# Shaping a minibinder against an LGFP repeat protein

The target is an LGFP repeat-containing protein from Actinomycetes: GYGVPTTNELATPDRVGRYNHFSGGASIYWTPTTGAHAVQGRIRDLWAQLGWETGSLGYPTSDEKATADGEGRQNTFSNGAVVWAPAGGAHAVVGSIYKRYAELGGVASKLGYPTSNEVAATGGRASTFQHGKITWNATTGKTTVTYK

The starting binder has 80 residues: MKRKLKKSTIELLFKNKNGKIDRVKETLFGYSDESDEEIEERNRRIFRKLIKKHPKAFEEMSEEDKEEVFQLAFNIMKSQ

Backbone model:
Amino acid sequence: GYGVPTTNELATPDRVGRYNHFSGGASIYWTPTTGAHAVQGRIRDLWAQLGWETGSLGYPTSDEKATADGEGRQNTFSNGAVVWAPAGGAHAVVGSIYKRYAELGGVASKLGYPTSNEVAATGGRASTFQHGKITWNATTGKTTVTYK
Amino acid sequence: MKRKLKKSTIELLFKNKNGKIDRVKETLFGYSDESDEEIEERNRRIFRKLIKKHPKAFEEMSEEDKEEVFQLAFNIMKSQ
């Protein structure tokens, strides 16, 4: 093994002396069926953190665009969306919770912006939003919206 | 008077019909004292060289697909 000193100095062996500051950097994902879609900034960071196309979000299905209220940014993906708010940052909404959120109007809904990624909850999954939450029950497949 | 640089490093990810992902990386750029035409010409040359360097990554793309990717990357760079 290569047991070297600090993990927090990770400009490191797998990057062969290249150091990329991706100021304005982006990923463009292309397939024959989707065409090209760009993901950038904090949304790209979260997509990468969640495993790119093999993770819970899947692959991008839209370019980045302004949210309905004009204050944030979002990309849609095959299994969800990432929504970025200036104050709260980027959060992913996936699966059945995303479907329900989109049906309600997404950012324009009473829920507002997501404030968490999807997390485990008793009996299923949950996502939190500025004005409520959506839970998904793994046994029934049902989502429940709770406003605050 | 100091010219201002706009640049963007773009990672291109291609999922071919066999499900394999290819990754290529390139930097597009322009300077504030250049015309739009000069900036576009430079970046089209960069993109053509990228295609020649990675023929397998681009082999499933039509000329329209390549143009779509270029315009998307170029517009990201210009927005910097």

At the site, the binder's first strand pairs with target strand A26–W30 through backbone hydrogen bonds. A binder loop and the third helix rest against target W30, I28 and A36.

All structures and outcomes here are computed, not measured. Each trial alters the parent, the best design so far. Residues belong to the binder unless marked as the target's.

## Trial 1

Does E11L+K25P+E60D improve predicted binding, or is it a liability?

Prediction: It's a severe liability.

No reliable bound arrangement emerges. Leucine cannot keep E11's salt bridge to target R44, and proline may distort the second strand, but neither cause is isolated.

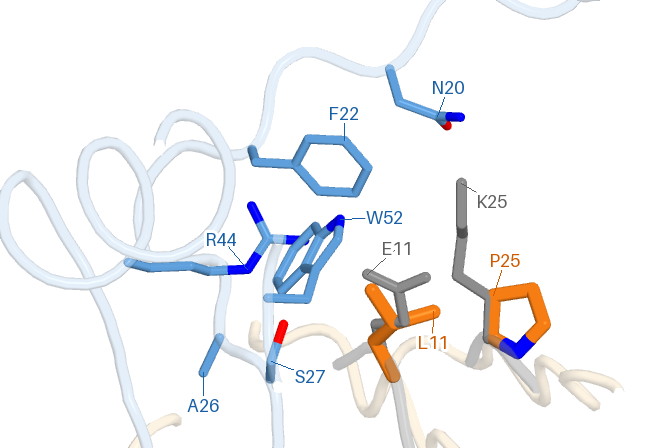
E11L and K25P, with old side chains gray, new ones orange, and target residues including R44 and W52 blue. Throughout, dashed lines are the polar contacts of just the one model drawn; the text follows the consensus of the predictions, so the two can differ.

## Trial 2

Could you tell whether I10Y+E11W+M61W improves modelled affinity?

Prediction: No, it drops sharply.

In the parent, I10 touches target I28, E11 pairs with target R44, and loop residue M61 meets target W30. The variant finds no dependable placement, perhaps because the aromatics crowd the interface.

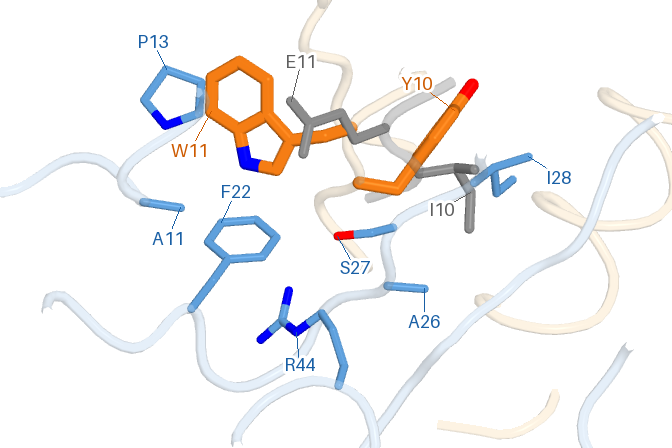
E11W and I10Y with target A26, I28 and R44.

## Trial 3

If the parent acquires E60A+I76D+Q80H, which way would computed binding move?

Prediction: Far downward, most likely.

The binder shifts. Helix residue I76 packs against target A26, whereas aspartate only grazes it, suggesting that charge suits this spot poorly. H80 loses target G24, while A60 retains target W30.

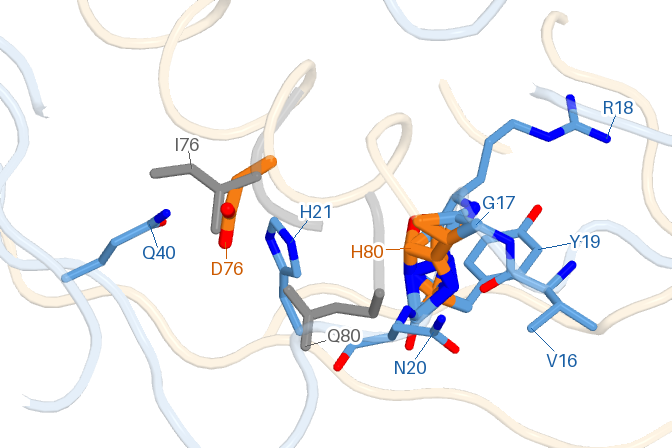
Q80H and I76D with target Y19, N20 and Q40.

## Trial 4

Does I21Y+K25H+Q80L help predicted binding, or hurt it?

Prediction: It hurts.

On the second strand, Y21 keeps target E53 and H25 reaches target P13. However, L80 leaves target G24, and as the binder moves, K15 loses its backbone bond to target W30. Shorter strand pairing may outweigh the gains.

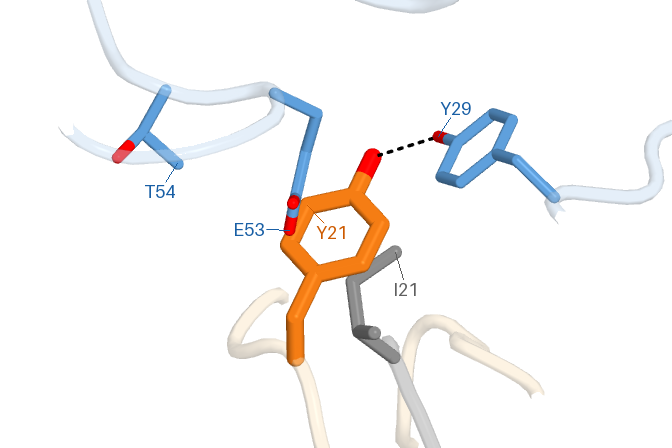
I21Y with target Y29, E53 and T54.

## Trial 5

Would you say L13M improves modelled affinity?

Prediction: Yes, it improves, and this becomes the parent.

Position 13 keeps its backbone bonds to target I28 and W30. Its side chain still lies against target Y29 but trades target S27 for W47. Longer and more flexible, methionine plausibly fits these aromatics better.

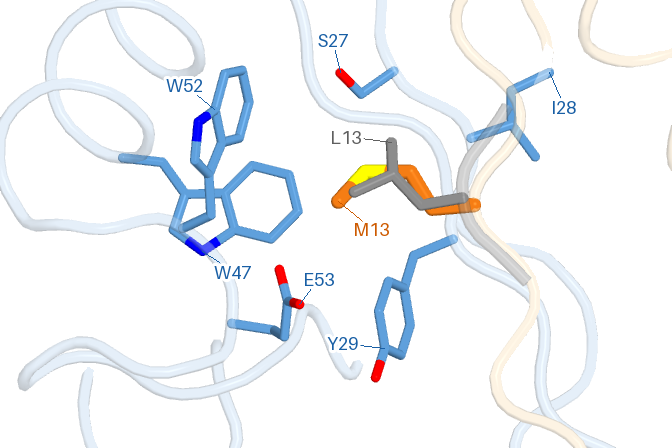
L13M with target Y29, W47 and W52.

## Trial 6

Suppose the parent acquires M13F: where would computed binding go?

Prediction: Downward, most likely.

Phenylalanine preserves the backbone bonds but gives up target W47 and returns to target S27, as leucine did. Reach and shape seem to matter more than bulk.

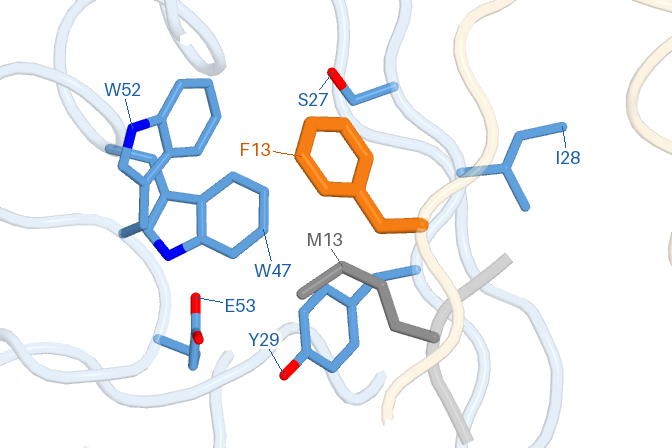
M13F with target S27, Y29 and W47.

## Trial 7

Is L12G+F14A+E68Y an asset to predicted binding, or a liability?

Prediction: A major liability.

No convincing complex forms. Shrinking L12 and F14 removes the hydrophobic groups covering target I28 and W30, a likely cost, though the tyrosine replacing E68 beside target A36 could contribute.

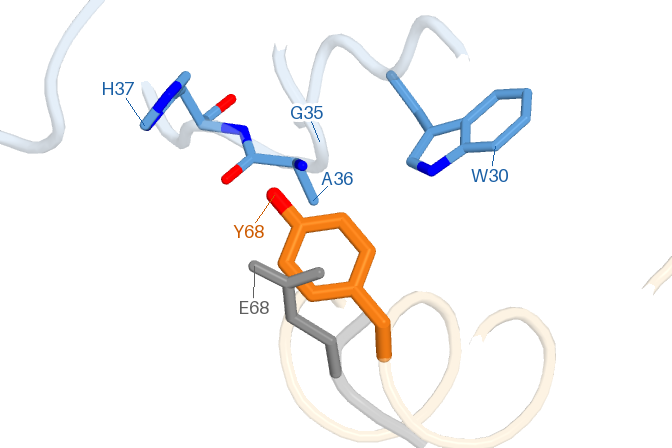
E68Y with target W30, A36 and H37.

## Trial 8

Can you judge whether L12K+M13W+E60R raises modelled affinity?

Prediction: No, it falls steeply.

W13 reaches target W52 and E53, but the backbone bonds at 13 and 15 disappear as the binder shifts. K12 and R60 only brush their former partners, target I28 and W30. Tryptophan may pry the strands apart.

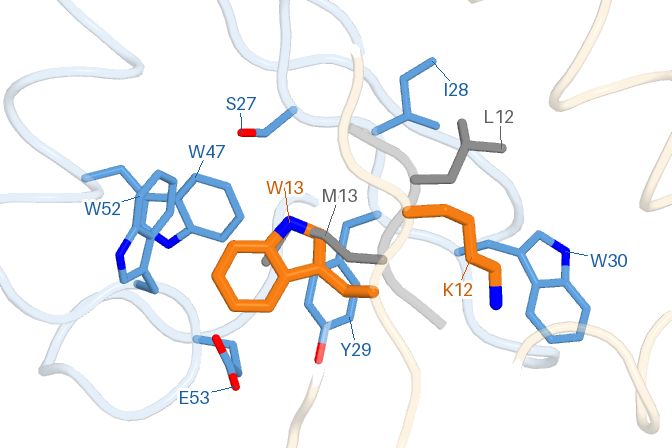
M13W and L12K with target I28, Y29 and W52.

## Trial 9

With E11T+E60A+E68Q, which direction would computed binding take?

Prediction: Most likely a long way down.

T11 loses both the salt bridge to target R44 and the backbone bonds to target A26 and I28. In the displaced binder, K15 also unpairs from target W30. A new hydrogen bond from Q68 to target A36 apparently cannot compensate.

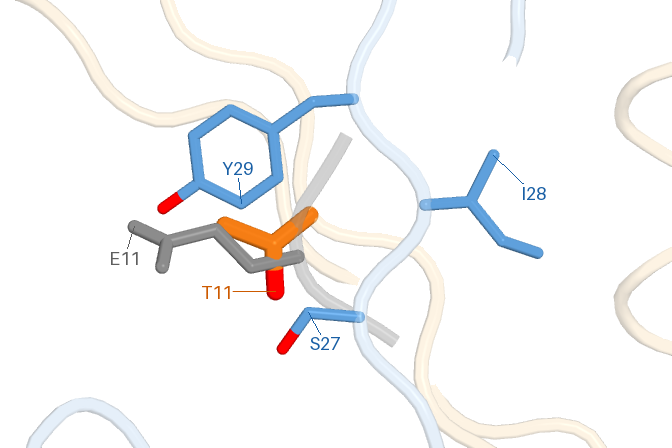
E11T with target S27, I28 and Y29.

## Trial 10

Does I21V+K25D+E60D improve predicted binding, or weaken it?

Prediction: It improves binding, and all three swaps carry forward.

K25 had no stable partner, but D25 forms a salt bridge with target R15. V21 and D60 retain target E53 and W30, respectively. The charge reversal is a plausible explanation, though it is not tested alone.

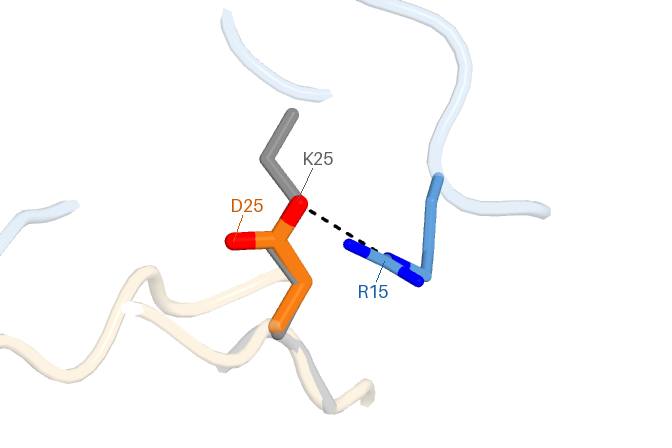
K25D with target R15.

## Trial 11

Could you say whether E11L+K15Q+N16D increases modelled affinity?

Prediction: Yes, it increases, giving a new parent.

L11 keeps its backbone bonds and exchanges the salt bridge to target R44 for hydrophobic contact with target W52. Q15 adds a hydrogen bond to target Y29, while D16 has no lasting contact. E11L is thus tolerable here, which casts suspicion on K25P in trial 1.

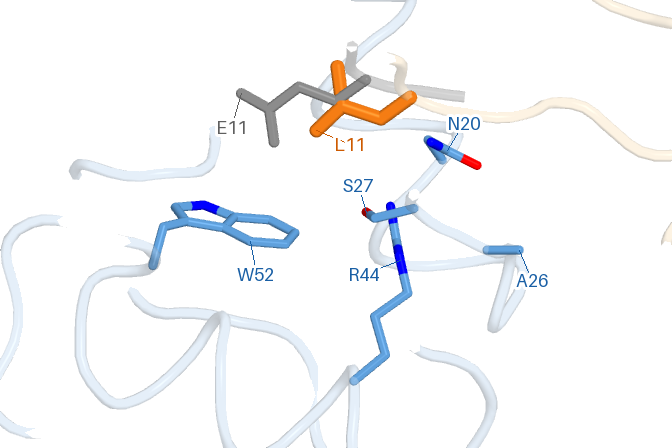
E11L with target S27, R44 and W52.

## Trial 12

If the parent takes on T9N+Q15Y+M61H, how would computed binding move?

Prediction: Sharply downward, most likely.

The binder repositions. N9 gains a backbone bond to target A26 and H61 stays against target W30, but Y15 loses glutamine's hydrogen bonds to target Y29 and W30. The ring may be too large here.

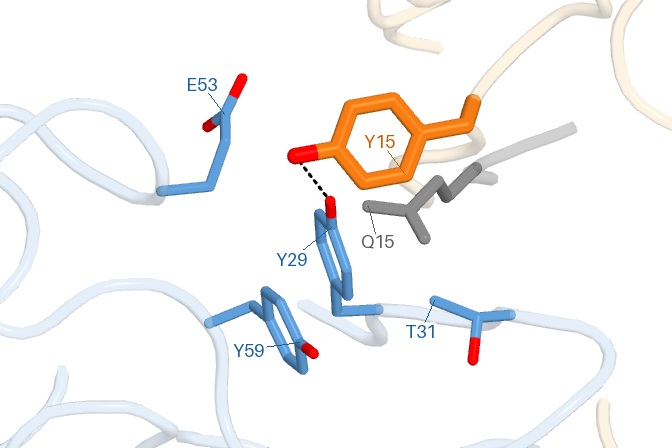
Q15Y with target Y29, T31 and Y59.

## Trial 13

Does D65P strengthen predicted binding, or is it a liability?

Prediction: Neither; it's about neutral, and the parent stays.

Proline rests against target W30 just as aspartate does, so this third-helix contact seems not to need a charge.

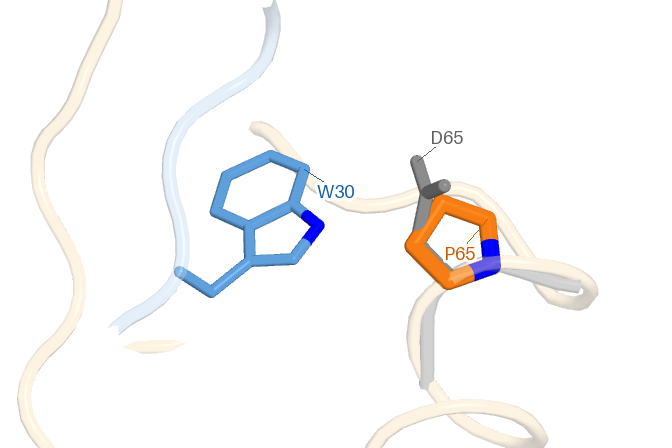
D65P with target W30.

## Trial 14

Would you expect T9E+L72F+I76M to improve modelled affinity?

Prediction: No, it drops greatly.

Both helix positions, 72 and 76, lose target I28 as the binder shifts, with F72 reaching target A38 and D63 instead. Position 9 remains marginal. The original branched side chains probably fit this surface more closely.

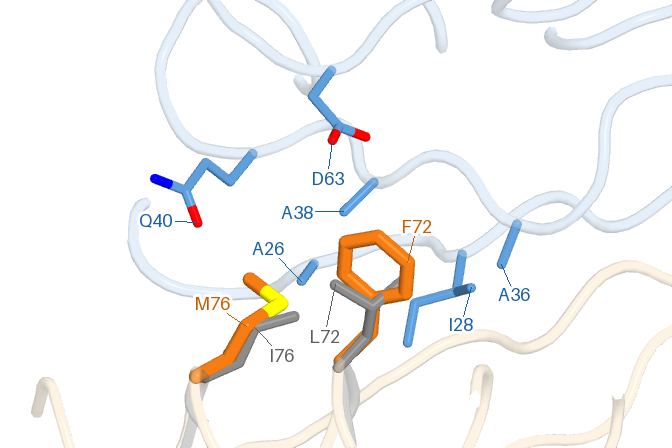
L72F and I76M with target I28, A38 and D63.

## Trial 15

Given L11F+M61P+I76V, where would computed binding head?

Prediction: Probably nowhere; it stays roughly flat, and the parent is kept.

F11 holds its backbone bonds but loses target W52, and P61 retains target W30. V76 gives up target I28 and Q40. The binder resettles, with T9 bonding to target A26 and V69 covering target I28, which may offset the losses.

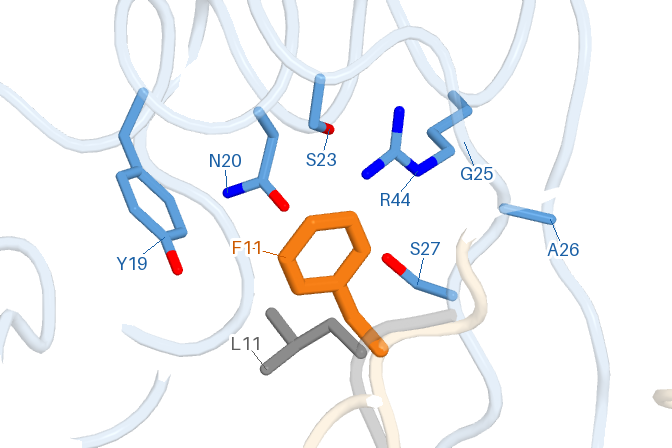
L11F with target A26, S27 and R44.

## Trial 16

Does L12F+Q15Y+D65R benefit predicted binding, or set it back?

Prediction: It's a large setback.

F12 and R65 keep target I28 and W30, respectively, though the binder moves. Y15 preserves its backbone bond this time but loses target Y29. Both Q15Y variants lack the hydrogen bond to that residue, which suggests a shared cause without proving it.

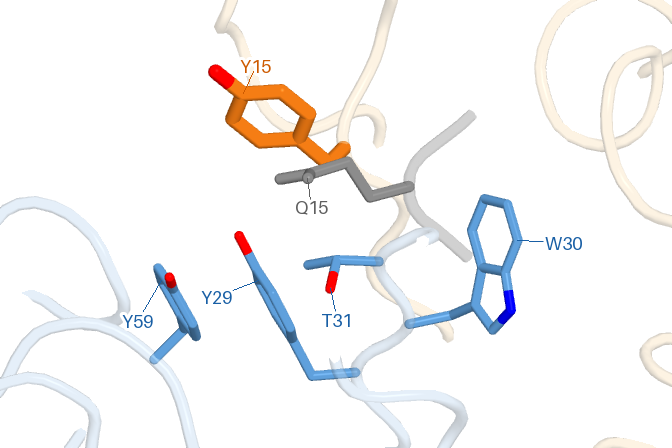
Q15Y with target Y29, W30 and T31.

## Trial 17

Can you tell whether R23S+E68R+A73F improves modelled affinity?

Prediction: No, it drops.

S23 forfeits the salt bridge to target E53, while R68 gains one to target D63. F73, like alanine, only skims target I28, and I76 loses its contact there. These losses may outweigh the new ion pair.

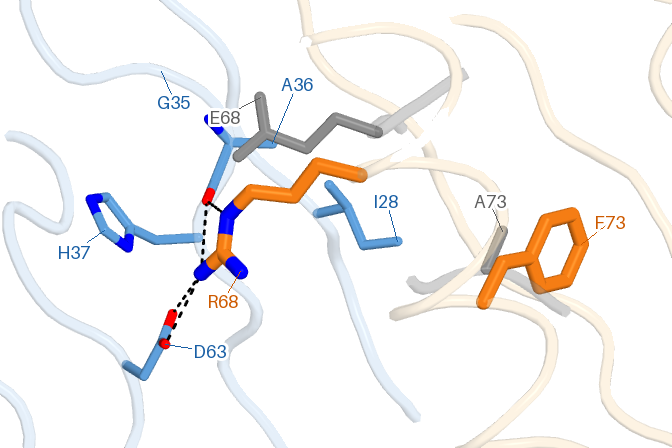
E68R and A73F with target I28, A36 and D63.

## What this target wants

The best design comes from trial 11 and is predicted to bind far better than the start. It carries E11L+L13M+K15Q+N16D+I21V+K25D+E60D.

Its sequence is: MKRKLKKSTILLMFQDKNGKVDRVDETLFGYSDESDEEIEERNRRIFRKLIKKHPKAFEDMSEEDKEEVFQLAFNIMKSQ

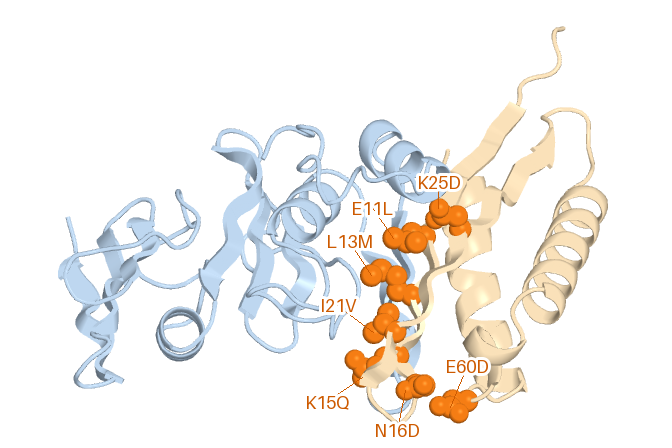
The final complex, with the target pale blue, the binder pale orange, and side chains changed from the start as orange spheres.

The predictions favor continuous backbone pairing between binder positions 11, 13 and 15 and target A26, I28 and W30. Flexible M13, against target Y29, W47 and W52, is the only gain traced to a single swap. Hydrophobic L11 and hydrogen-bonding Q15 have support only from combined swaps. On the same strand, nonpolar I10, L12 and F14 cover target A26, I28 and W30.

Around this core, the predictions favor branched aliphatic residues at 72 and 76, and R23 opposite target E53. D25 is retained, but its salt bridge is not among the final design's contacts. Positions 61 and 65 appear more permissive, each accepting proline.

The changes to avoid, as predicted, are aromatics at 13 and, less certainly, tyrosine at 15, small residues at 12 and 14, charge at 12 or 76, and proline in the second strand. Added contacts do not rescue any variant here that loses its backbone bonds at 11, 13 or 15.